# Fitting a nanobody to a bacterial SCP2 domain

An aspartate in a loop stands out at this site, a negative charge beside a helical surface made largely of methionine, threonine and phenylalanine. The target is a bacterial SCP2 sterol-binding domain-containing protein, and the binder is a 122-residue nanobody. All structures and binding outcomes here are computed rather than measured.

Target sequence: MAEGELSPQEIMDRIPAAFQPEKAQGVTAIFQWDISGPTGGHWYVEIKDGTCEVHDGDAASPNITLTLGDENFVKLLSGRLDGTMAFMTGKLKIKGDMGLAMKLQQLFRISA

Starting nanobody: QVQLVESGGGSVQPGGSLRLSCVVSGYGYLILGTGWFRQVPGKGLEWVSGIVTSTGRTYYADSVKGRFTISQDNAKNTVYLQMNSLKPEDTAMYYCAALGFSYYTKELTIYWGKGTQVTVSS

Here is the predicted structure of the unmutated complex.
């Protein structure tokens, strides 16, 4: 069986379906994703009142900005790269509310 | 601050074993993970292994898989690196590092130990 691999755009298209509203009580936040590399781009994910929207481009005032390469982004969201290890090895850069970074994996269903 | 105290380095012959220890403590911090890095003089810092504190999941660089084992004893705030089947290319200064989250400042910081030398030679 050939392993399928989603592009960053395809992952972003699926983010609202992966969102777990029951895990987002009291969360209002804008997550800016700055993904480098040939399949990269800029997106922001807005969580408000138990909903999740994904937008192209840059948010005016994101609560947190996550920066990483496109291959590492795909690995992170597929469960093949651990977020703590990614941060410790410099593959993932985080600016802003670090408490939101810690909540991120709980907010979305991730399958390996 | 998070404090890391390393021990267990030394000299061994090829094929030998060593066990590194890292005692990790931090008043007011949550330790999210601990890892081992190594550096040969004149070369960049190389990640070797890591463990996620809450889950106990372990990760290894391809160069050490099957030979090195990372583990933790949370009752002792200690992380271990068991190094078996050592090769001359494993010779390096080994550093323990921990990722700490401060409940007060809400910041993530990587804290480093002083390093312990591992030398593998005849």
């Amino acid at each position: 069986m050939a392993e399928g691999e989603l592009s960053p755009q395809e992952i972003m298209d699926r983010i609202p379906a992966a969102f777990q509203p029951e895990k987002a009580q009291g969360v209002t936040a804008i997550f800016q994703w700055d993904i480098s590399g040939p399949t990269g781009g800029h997106w922001y994910v807005e969580i408000k009142d138990g909903t999740c929207e994904v937008h192209d481009g840059d948010a005016a005032s994101p609560n947190i900005t996550l920066t990483l390469g496109d291959e590492n982004f795909v690995k992170l969201l597929s469960g093949r790269l651990d977020g703590t290890m990614a941060f410790m090895t410099g593959k993932l850069k985080i600016k802003g509310d670090m408490g939101l970074a810690m909540k991120l994996q709980q907010l979305f269903r991730i399958s390996a | 601050q998070v404090q890391l105290v390393e021990s267990g380095g030394g000299s061994v012959q090829p094929g030998g074993s060593l066990r590194l220890s890292c005692v990790v403590s931090g008043y007011g911090y949550l330790i999210l993970g601990t890892g081992w890095f190594r550096q040969v003089p004149g070369k960049g810092l190389e990640w070797v292994s890591g463990i996620v504190t809450s889950t106990g999941r372990t990760y290894y660089a391809d160069s050490v898989k099957g030979r090195f084992t990372i583990s933790q004893d949370n009752a002792k705030n200690t992380v271990y690196l068991q190094m078996n089947s050592l090769k001359p290319e494993d010779t390096a200064m080994y550093y323990c590092a921990a990722l700490g989250f401060s409940y007060y400042t809400k910041e993530l910081t990587i804290y480093w130990g002083k390093g312990t030398q591992v030398t593998v030679s005849s």

Numbering is sequential along each chain and follows no antibody scheme. At the start, the binder's CDR3 residues Leu99, Phe101, Leu108 and Ile110 together cover target Thr84, Phe87, Met88, Met98 and Met102. Tyr59 in CDR2 rests against target Asp82 and Met85, and framework Trp47 meets target Thr89.

Each step makes one replacement in the best binder so far, called the reference, and is compared with it.

## Step 1: glycine 33 to asparagine

The predicted interaction suffers badly on changing glycine 33 to asparagine. Gly33, in CDR1, only grazes target Thr84 and Met88, and the variant cannot be placed reliably on the target. There is probably little room for a side chain here.

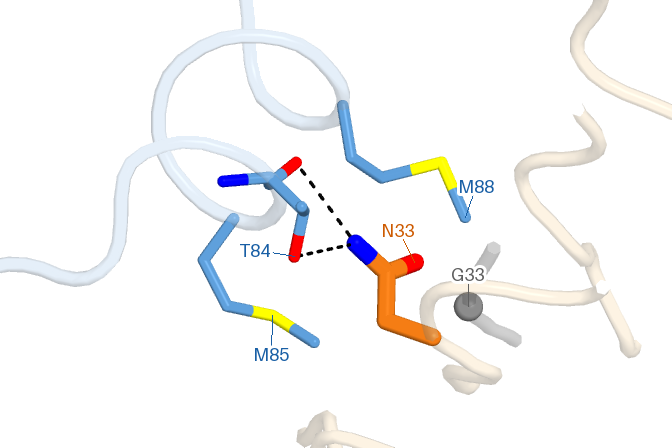
Glycine 33 to asparagine, with the old residue gray, the new one orange, and target Thr84, Met85 and Met88 blue. Throughout, dashed lines are the polar contacts of just the one model drawn; the text goes by what most predictions agree on, which may be fewer bonds.

## Step 2: lysine 106 to methionine

Against the reference, lysine 106 to methionine is predicted to be much weaker. Lys106, in CDR3, makes only glancing contact with target Met98, yet the variant has no dependable binding pose. Methionine is similarly long but neutral, so the charge may matter.

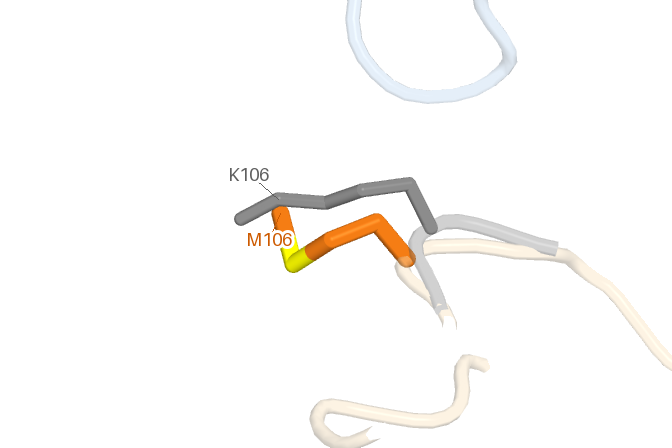
Lysine 106 to methionine, with the variant laid onto the reference pose.

## Step 3: isoleucine 51 to arginine

With isoleucine 51 changed to arginine, the binder is expected to bind less readily. Ile51, in CDR2, brushes target Met85, whereas arginine finds no lasting partner and the binder shifts. Framework Phe37 now meets target Phe87 and Met88, and binder Trp47 hydrogen bonds to the Met88 backbone. These gains apparently cannot offset binder Tyr59 leaving target Asp82 and Met85, and binder Leu99 leaving target Phe87.

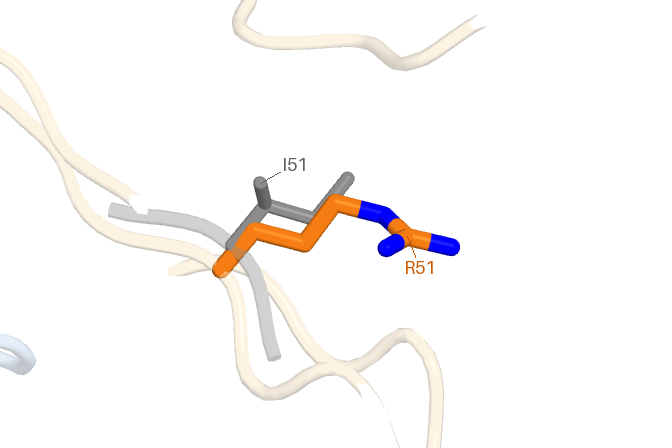
Isoleucine 51 to arginine, with the reference binder laid onto the new pose.

## Step 4: valine 52 to tryptophan

The modelled interaction suffers heavily from valine 52 to tryptophan. Val52, in CDR2, sits just within reach of target Asp82 and Met85. With tryptophan, no convincing complex emerges, plausibly because the large ring crowds this stretch of the target.

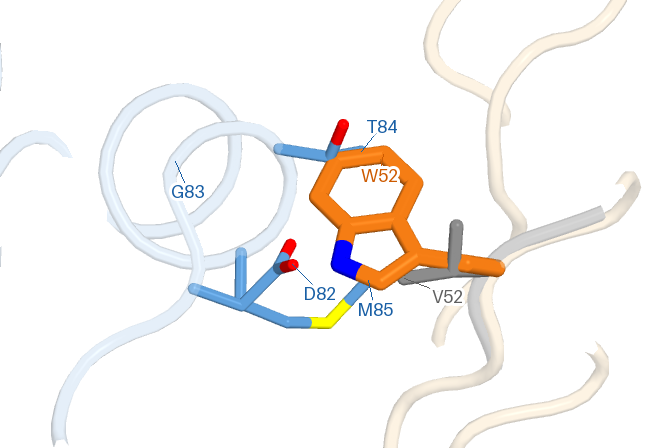
Valine 52 to tryptophan, laid onto the reference pose beside target Asp82, Gly83, Thr84 and Met85.

## Step 5: leucine 30 to valine

Leucine 30 to valine gives weaker predicted binding than the reference. Leu30, in CDR1, lightly touches target Met102, while valine keeps no consistent contact. The shorter side chain may simply fall out of reach.

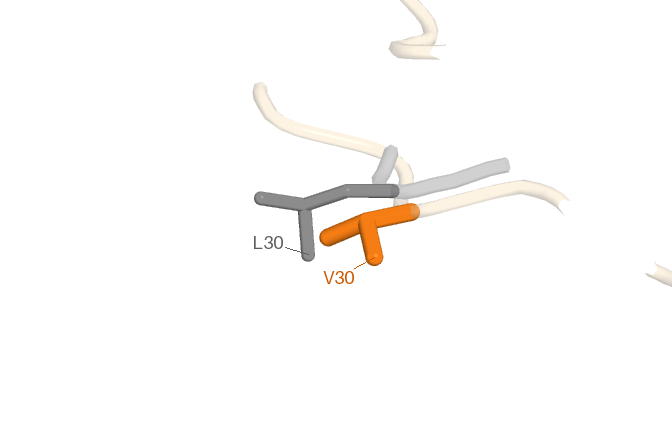
Leucine 30 to valine, with the reference binder laid onto the new pose.

## Step 6: glycine 33 to isoleucine

Change glycine 33 to isoleucine, and the binder is predicted to bind far less readily. Glycine's faint contact with target Thr84 and Met88 gives way to a complex with no trustworthy pose. Isoleucine should suit a methionine neighbour chemically, so bulk is the likelier problem.

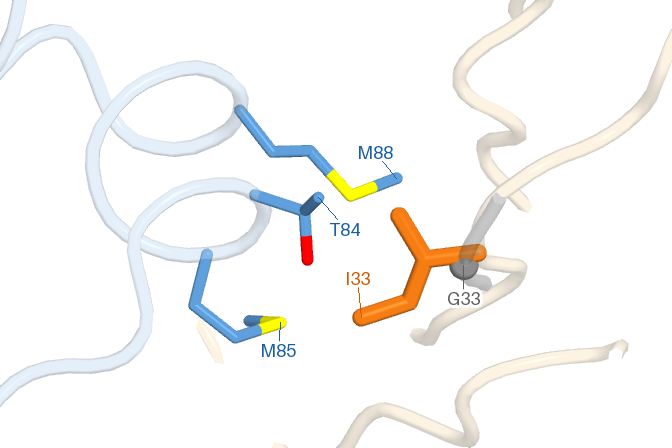
Glycine 33 to isoleucine, beside target Thr84, Met85 and Met88.

## Step 7: phenylalanine 101 to tryptophan

The predicted interaction benefits from phenylalanine 101 to tryptophan. Phe101, in CDR3, lies against target Met98 and Met102, and tryptophan keeps both while extending over target Gly99. A glycine in a helix leaves a shallow hollow, which the broader ring probably covers while the flexible methionines settle around it. Trp101 is carried forward in the new reference.

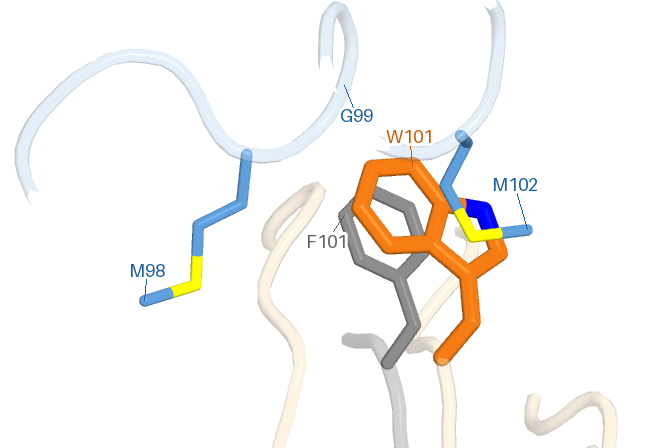
Phenylalanine 101 to tryptophan, with target Met98, Gly99 and Met102.

## Step 8: glycine 33 to valine

Compared with the new reference, glycine 33 to valine is computed to be weaker. Valine presses against target Thr84, Met85 and Met88, which glycine only skims. Binder Leu32 also gains target Thr84, binder Trp47 gains target Met85, and binder Arg57 hydrogen bonds to the backbone of target Gly79.

However, binder Leu108 loses target Met98. Making room for valine may disturb the seating of CDR3, so added contacts need not mean a better fit.

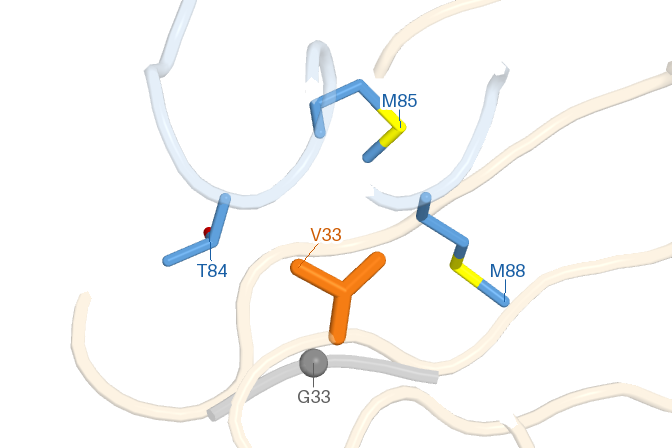
Glycine 33 to valine, beside target Thr84, Met85 and Met88.

## Step 9: lysine 106 to arginine

With lysine 106 changed to arginine, the binder is expected to bind about as before. Lysine hovers at the edge of target Met98 and Gly99, while arginine forms a salt bridge with target Asp97. Exposed ion pairs often gain little over contact with water, which may be the case here. The reference keeps Lys106.

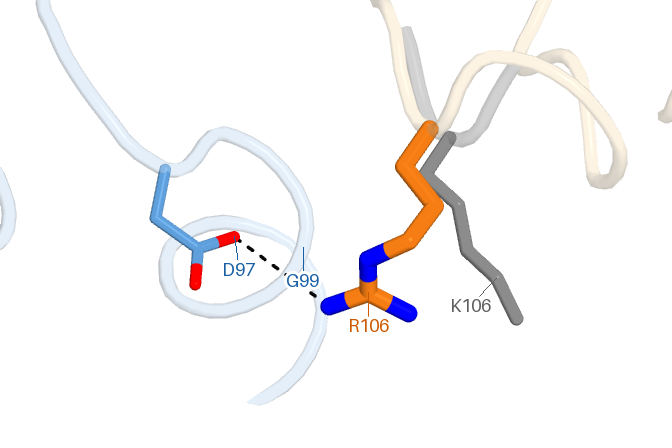
Lysine 106 to arginine, with target Asp97 and Gly99.

## Step 10: tryptophan 101 to isoleucine

The computed interaction suffers severely from tryptophan 101 to isoleucine. The ring spanning target Met98, Gly99 and Met102 is gone, and the binder has no reliable placement. A compact, branched side chain probably cannot cover the same surface.

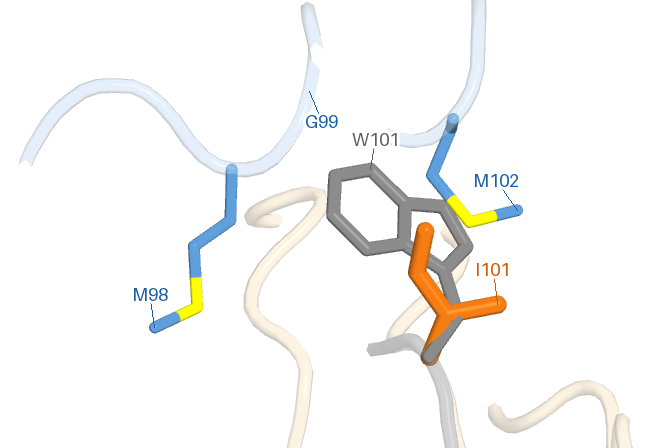
Tryptophan 101 to isoleucine, laid onto the reference pose with target Met98, Gly99 and Met102.

## Step 11: tryptophan 101 to leucine

Tryptophan 101 to leucine is predicted to be far weaker than the reference. Again, the packing over target Met98, Gly99 and Met102 gives way to an uncertain pose. Leucine branches differently from isoleucine but fares similarly, suggesting that hydrophobicity without a flat ring is not enough.

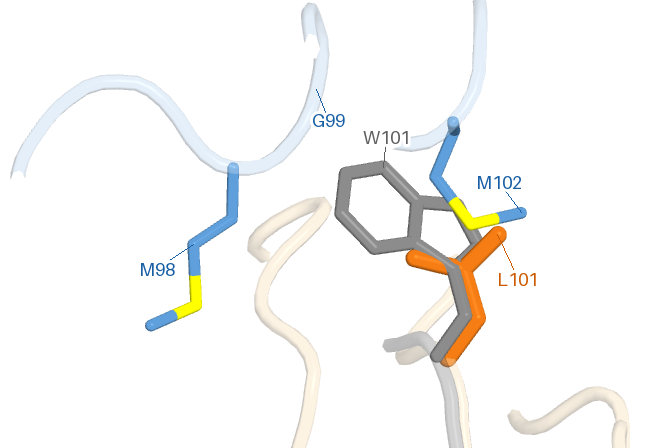
Tryptophan 101 to leucine, laid onto the reference pose with target Met98, Gly99 and Met102.

## Step 12: tryptophan 101 to arginine

After tryptophan 101 to arginine, the modelled binder binds much less readily. Arginine holds none of tryptophan's contacts, probably because its charge is poorly suited to the methionine patch. The binder moves: its Leu32 leaves target Met102, and its Tyr59 leaves target Asp82 and Met85. Framework Phe37 instead meets target Phe87, while binder Trp47 touches target Gly90 and hydrogen bonds to the backbone of target Met88, much as in step 3.

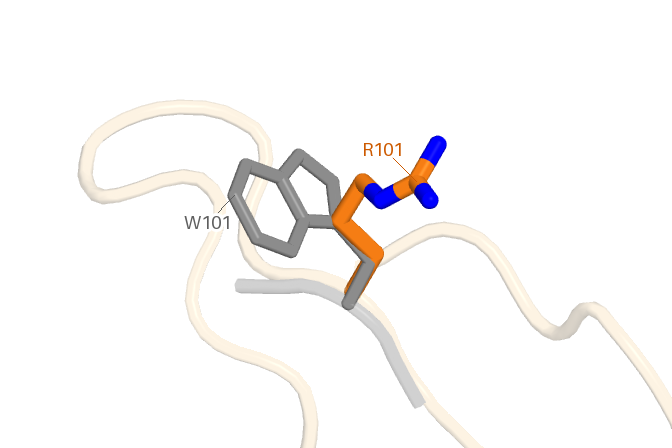
Tryptophan 101 to arginine, with the reference binder laid onto the new pose.

## Step 13: lysine 106 to valine

The predicted interaction suffers greatly from lysine 106 to valine. Lysine hardly reaches target Met98 and Gly99, so those contacts do not explain why the variant lacks a credible pose. Both neutral replacements fare badly while arginine is tolerated, which suggests a role for positive charge near target Asp97.

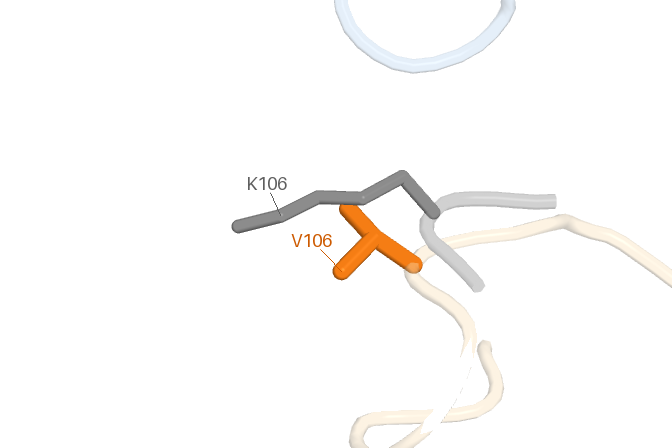
Lysine 106 to valine, with the variant laid onto the reference pose.

## Step 14: isoleucine 110 to tyrosine

Relative to the reference, isoleucine 110 to tyrosine gives much weaker computed binding. Ile110, in CDR3, nestles against target Met88, and with tyrosine the complex becomes uncertain. The longer, rigid side chain with its polar tip may not fit this space.

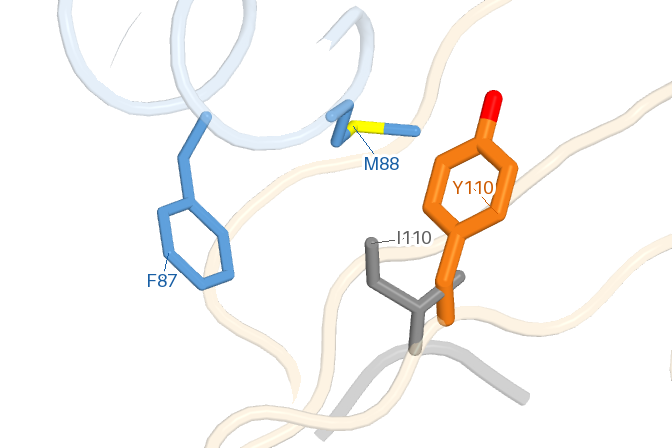
Isoleucine 110 to tyrosine, beside target Phe87 and Met88.

## Step 15: leucine 32 to asparagine

With leucine 32 changed to asparagine, the binder is expected to bind far less readily. Either residue at this CDR1 position touches target Met102, but in the variant binder Leu108 loses target Phe87. An amide is probably a poorer partner for methionine, though the contacts only partly explain so large a drop.

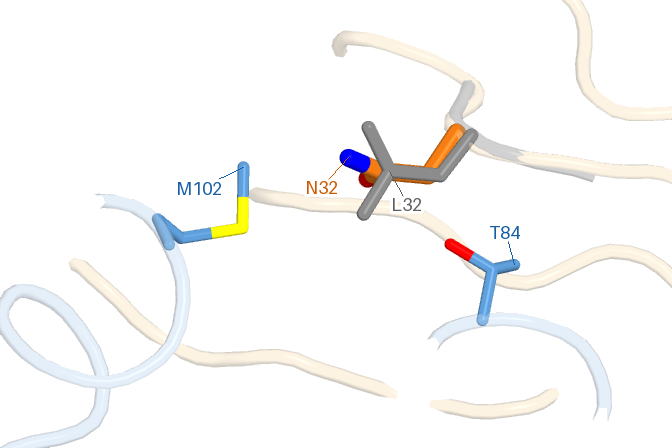
Leucine 32 to asparagine, with target Thr84 and Met102.

## Step 16: valine 52 to asparagine

The modelled interaction benefits from valine 52 to asparagine. In the current reference, valine rests against target Asp82 but cannot hydrogen bond through its side chain. Asparagine keeps the contact and adds such a bond, and binder Tyr59 now hydrogen bonds to Asp82 too. Giving the aspartate polar partners seems to outweigh binder Leu99 losing target Thr84. Asn52 joins Trp101 in the reference.

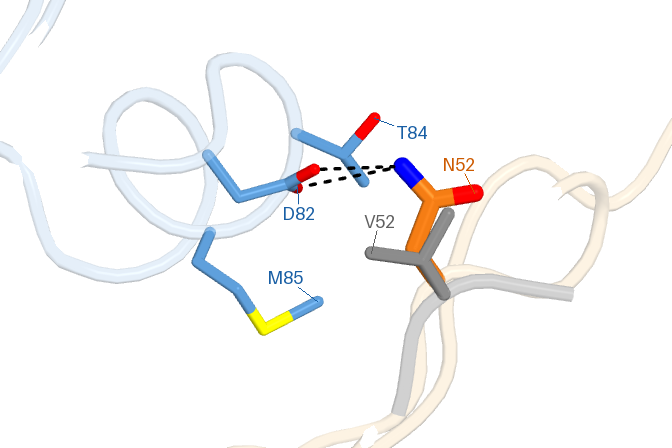
Valine 52 to asparagine, with target Asp82, Thr84 and Met85.

## Step 17: isoleucine 51 to leucine

Isoleucine 51 to leucine is predicted to be roughly equivalent to the reference. Both side chains just brush target Met85, and their similar size and chemistry probably leave CDR2 undisturbed. The reference keeps Ile51.

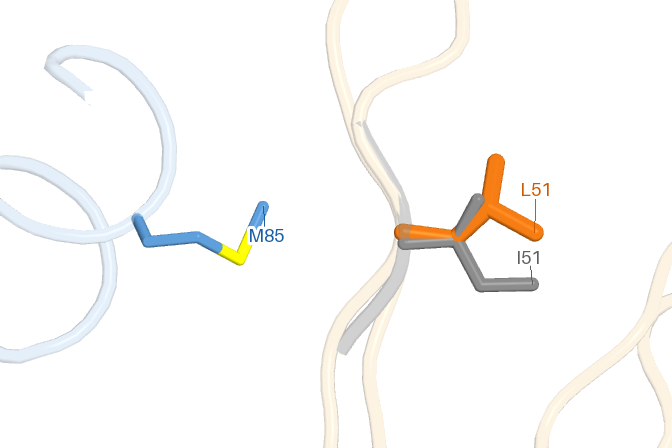
Isoleucine 51 to leucine, beside target Met85.

## The resulting design

The best design overall combines phenylalanine 101 to tryptophan with valine 52 to asparagine. Its predicted binding is far better than that of the starting nanobody, and its interface is modelled with moderate confidence.

Final sequence: QVQLVESGGGSVQPGGSLRLSCVVSGYGYLILGTGWFRQVPGKGLEWVSGINTSTGRTYYADSVKGRFTISQDNAKNTVYLQMNSLKPEDTAMYYCAALGWSYYTKELTIYWGKGTQVTVSS

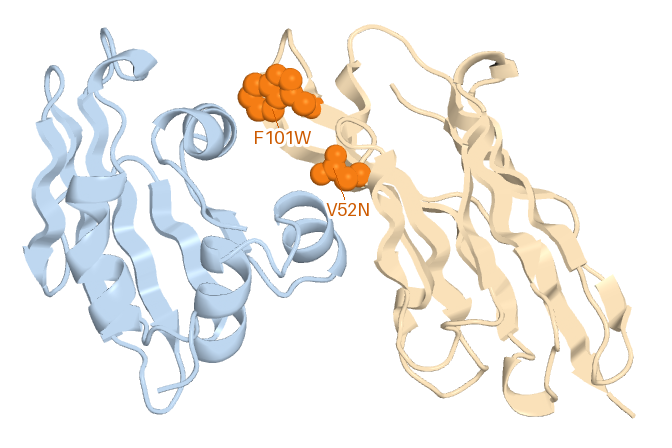
The final complex, with the target pale blue, the binder pale orange, and the replaced side chains, Asn52 and Trp101, as orange spheres.

## What this target wants from a binder

The predictions favor hydrophobic cover for the target's helices and hydrogen bond donors for its loop aspartate. Binder position 101 does best with a broad aromatic ring across target Met98, Gly99 and Met102. Around it, binder Leu32 meets target Met102, while binder Leu99, Leu108 and Ile110 cover target Phe87, Met88 and Met98. Binder Asn52 and Tyr59 pair with target Asp82, and framework Trp47 rests on target Thr89. Binder positions 47, 59, 99 and 108 are never varied, so their roles rest on modelled contacts alone.

Lightly touching binder positions matter too. The predictions favor glycine at 33, a positive charge at 106, leucine over valine at 30, and isoleucine or leucine over arginine at 51. They argue against large rings at 52 and 110, a polar amide at 32, and aliphatic or positively charged side chains at 101.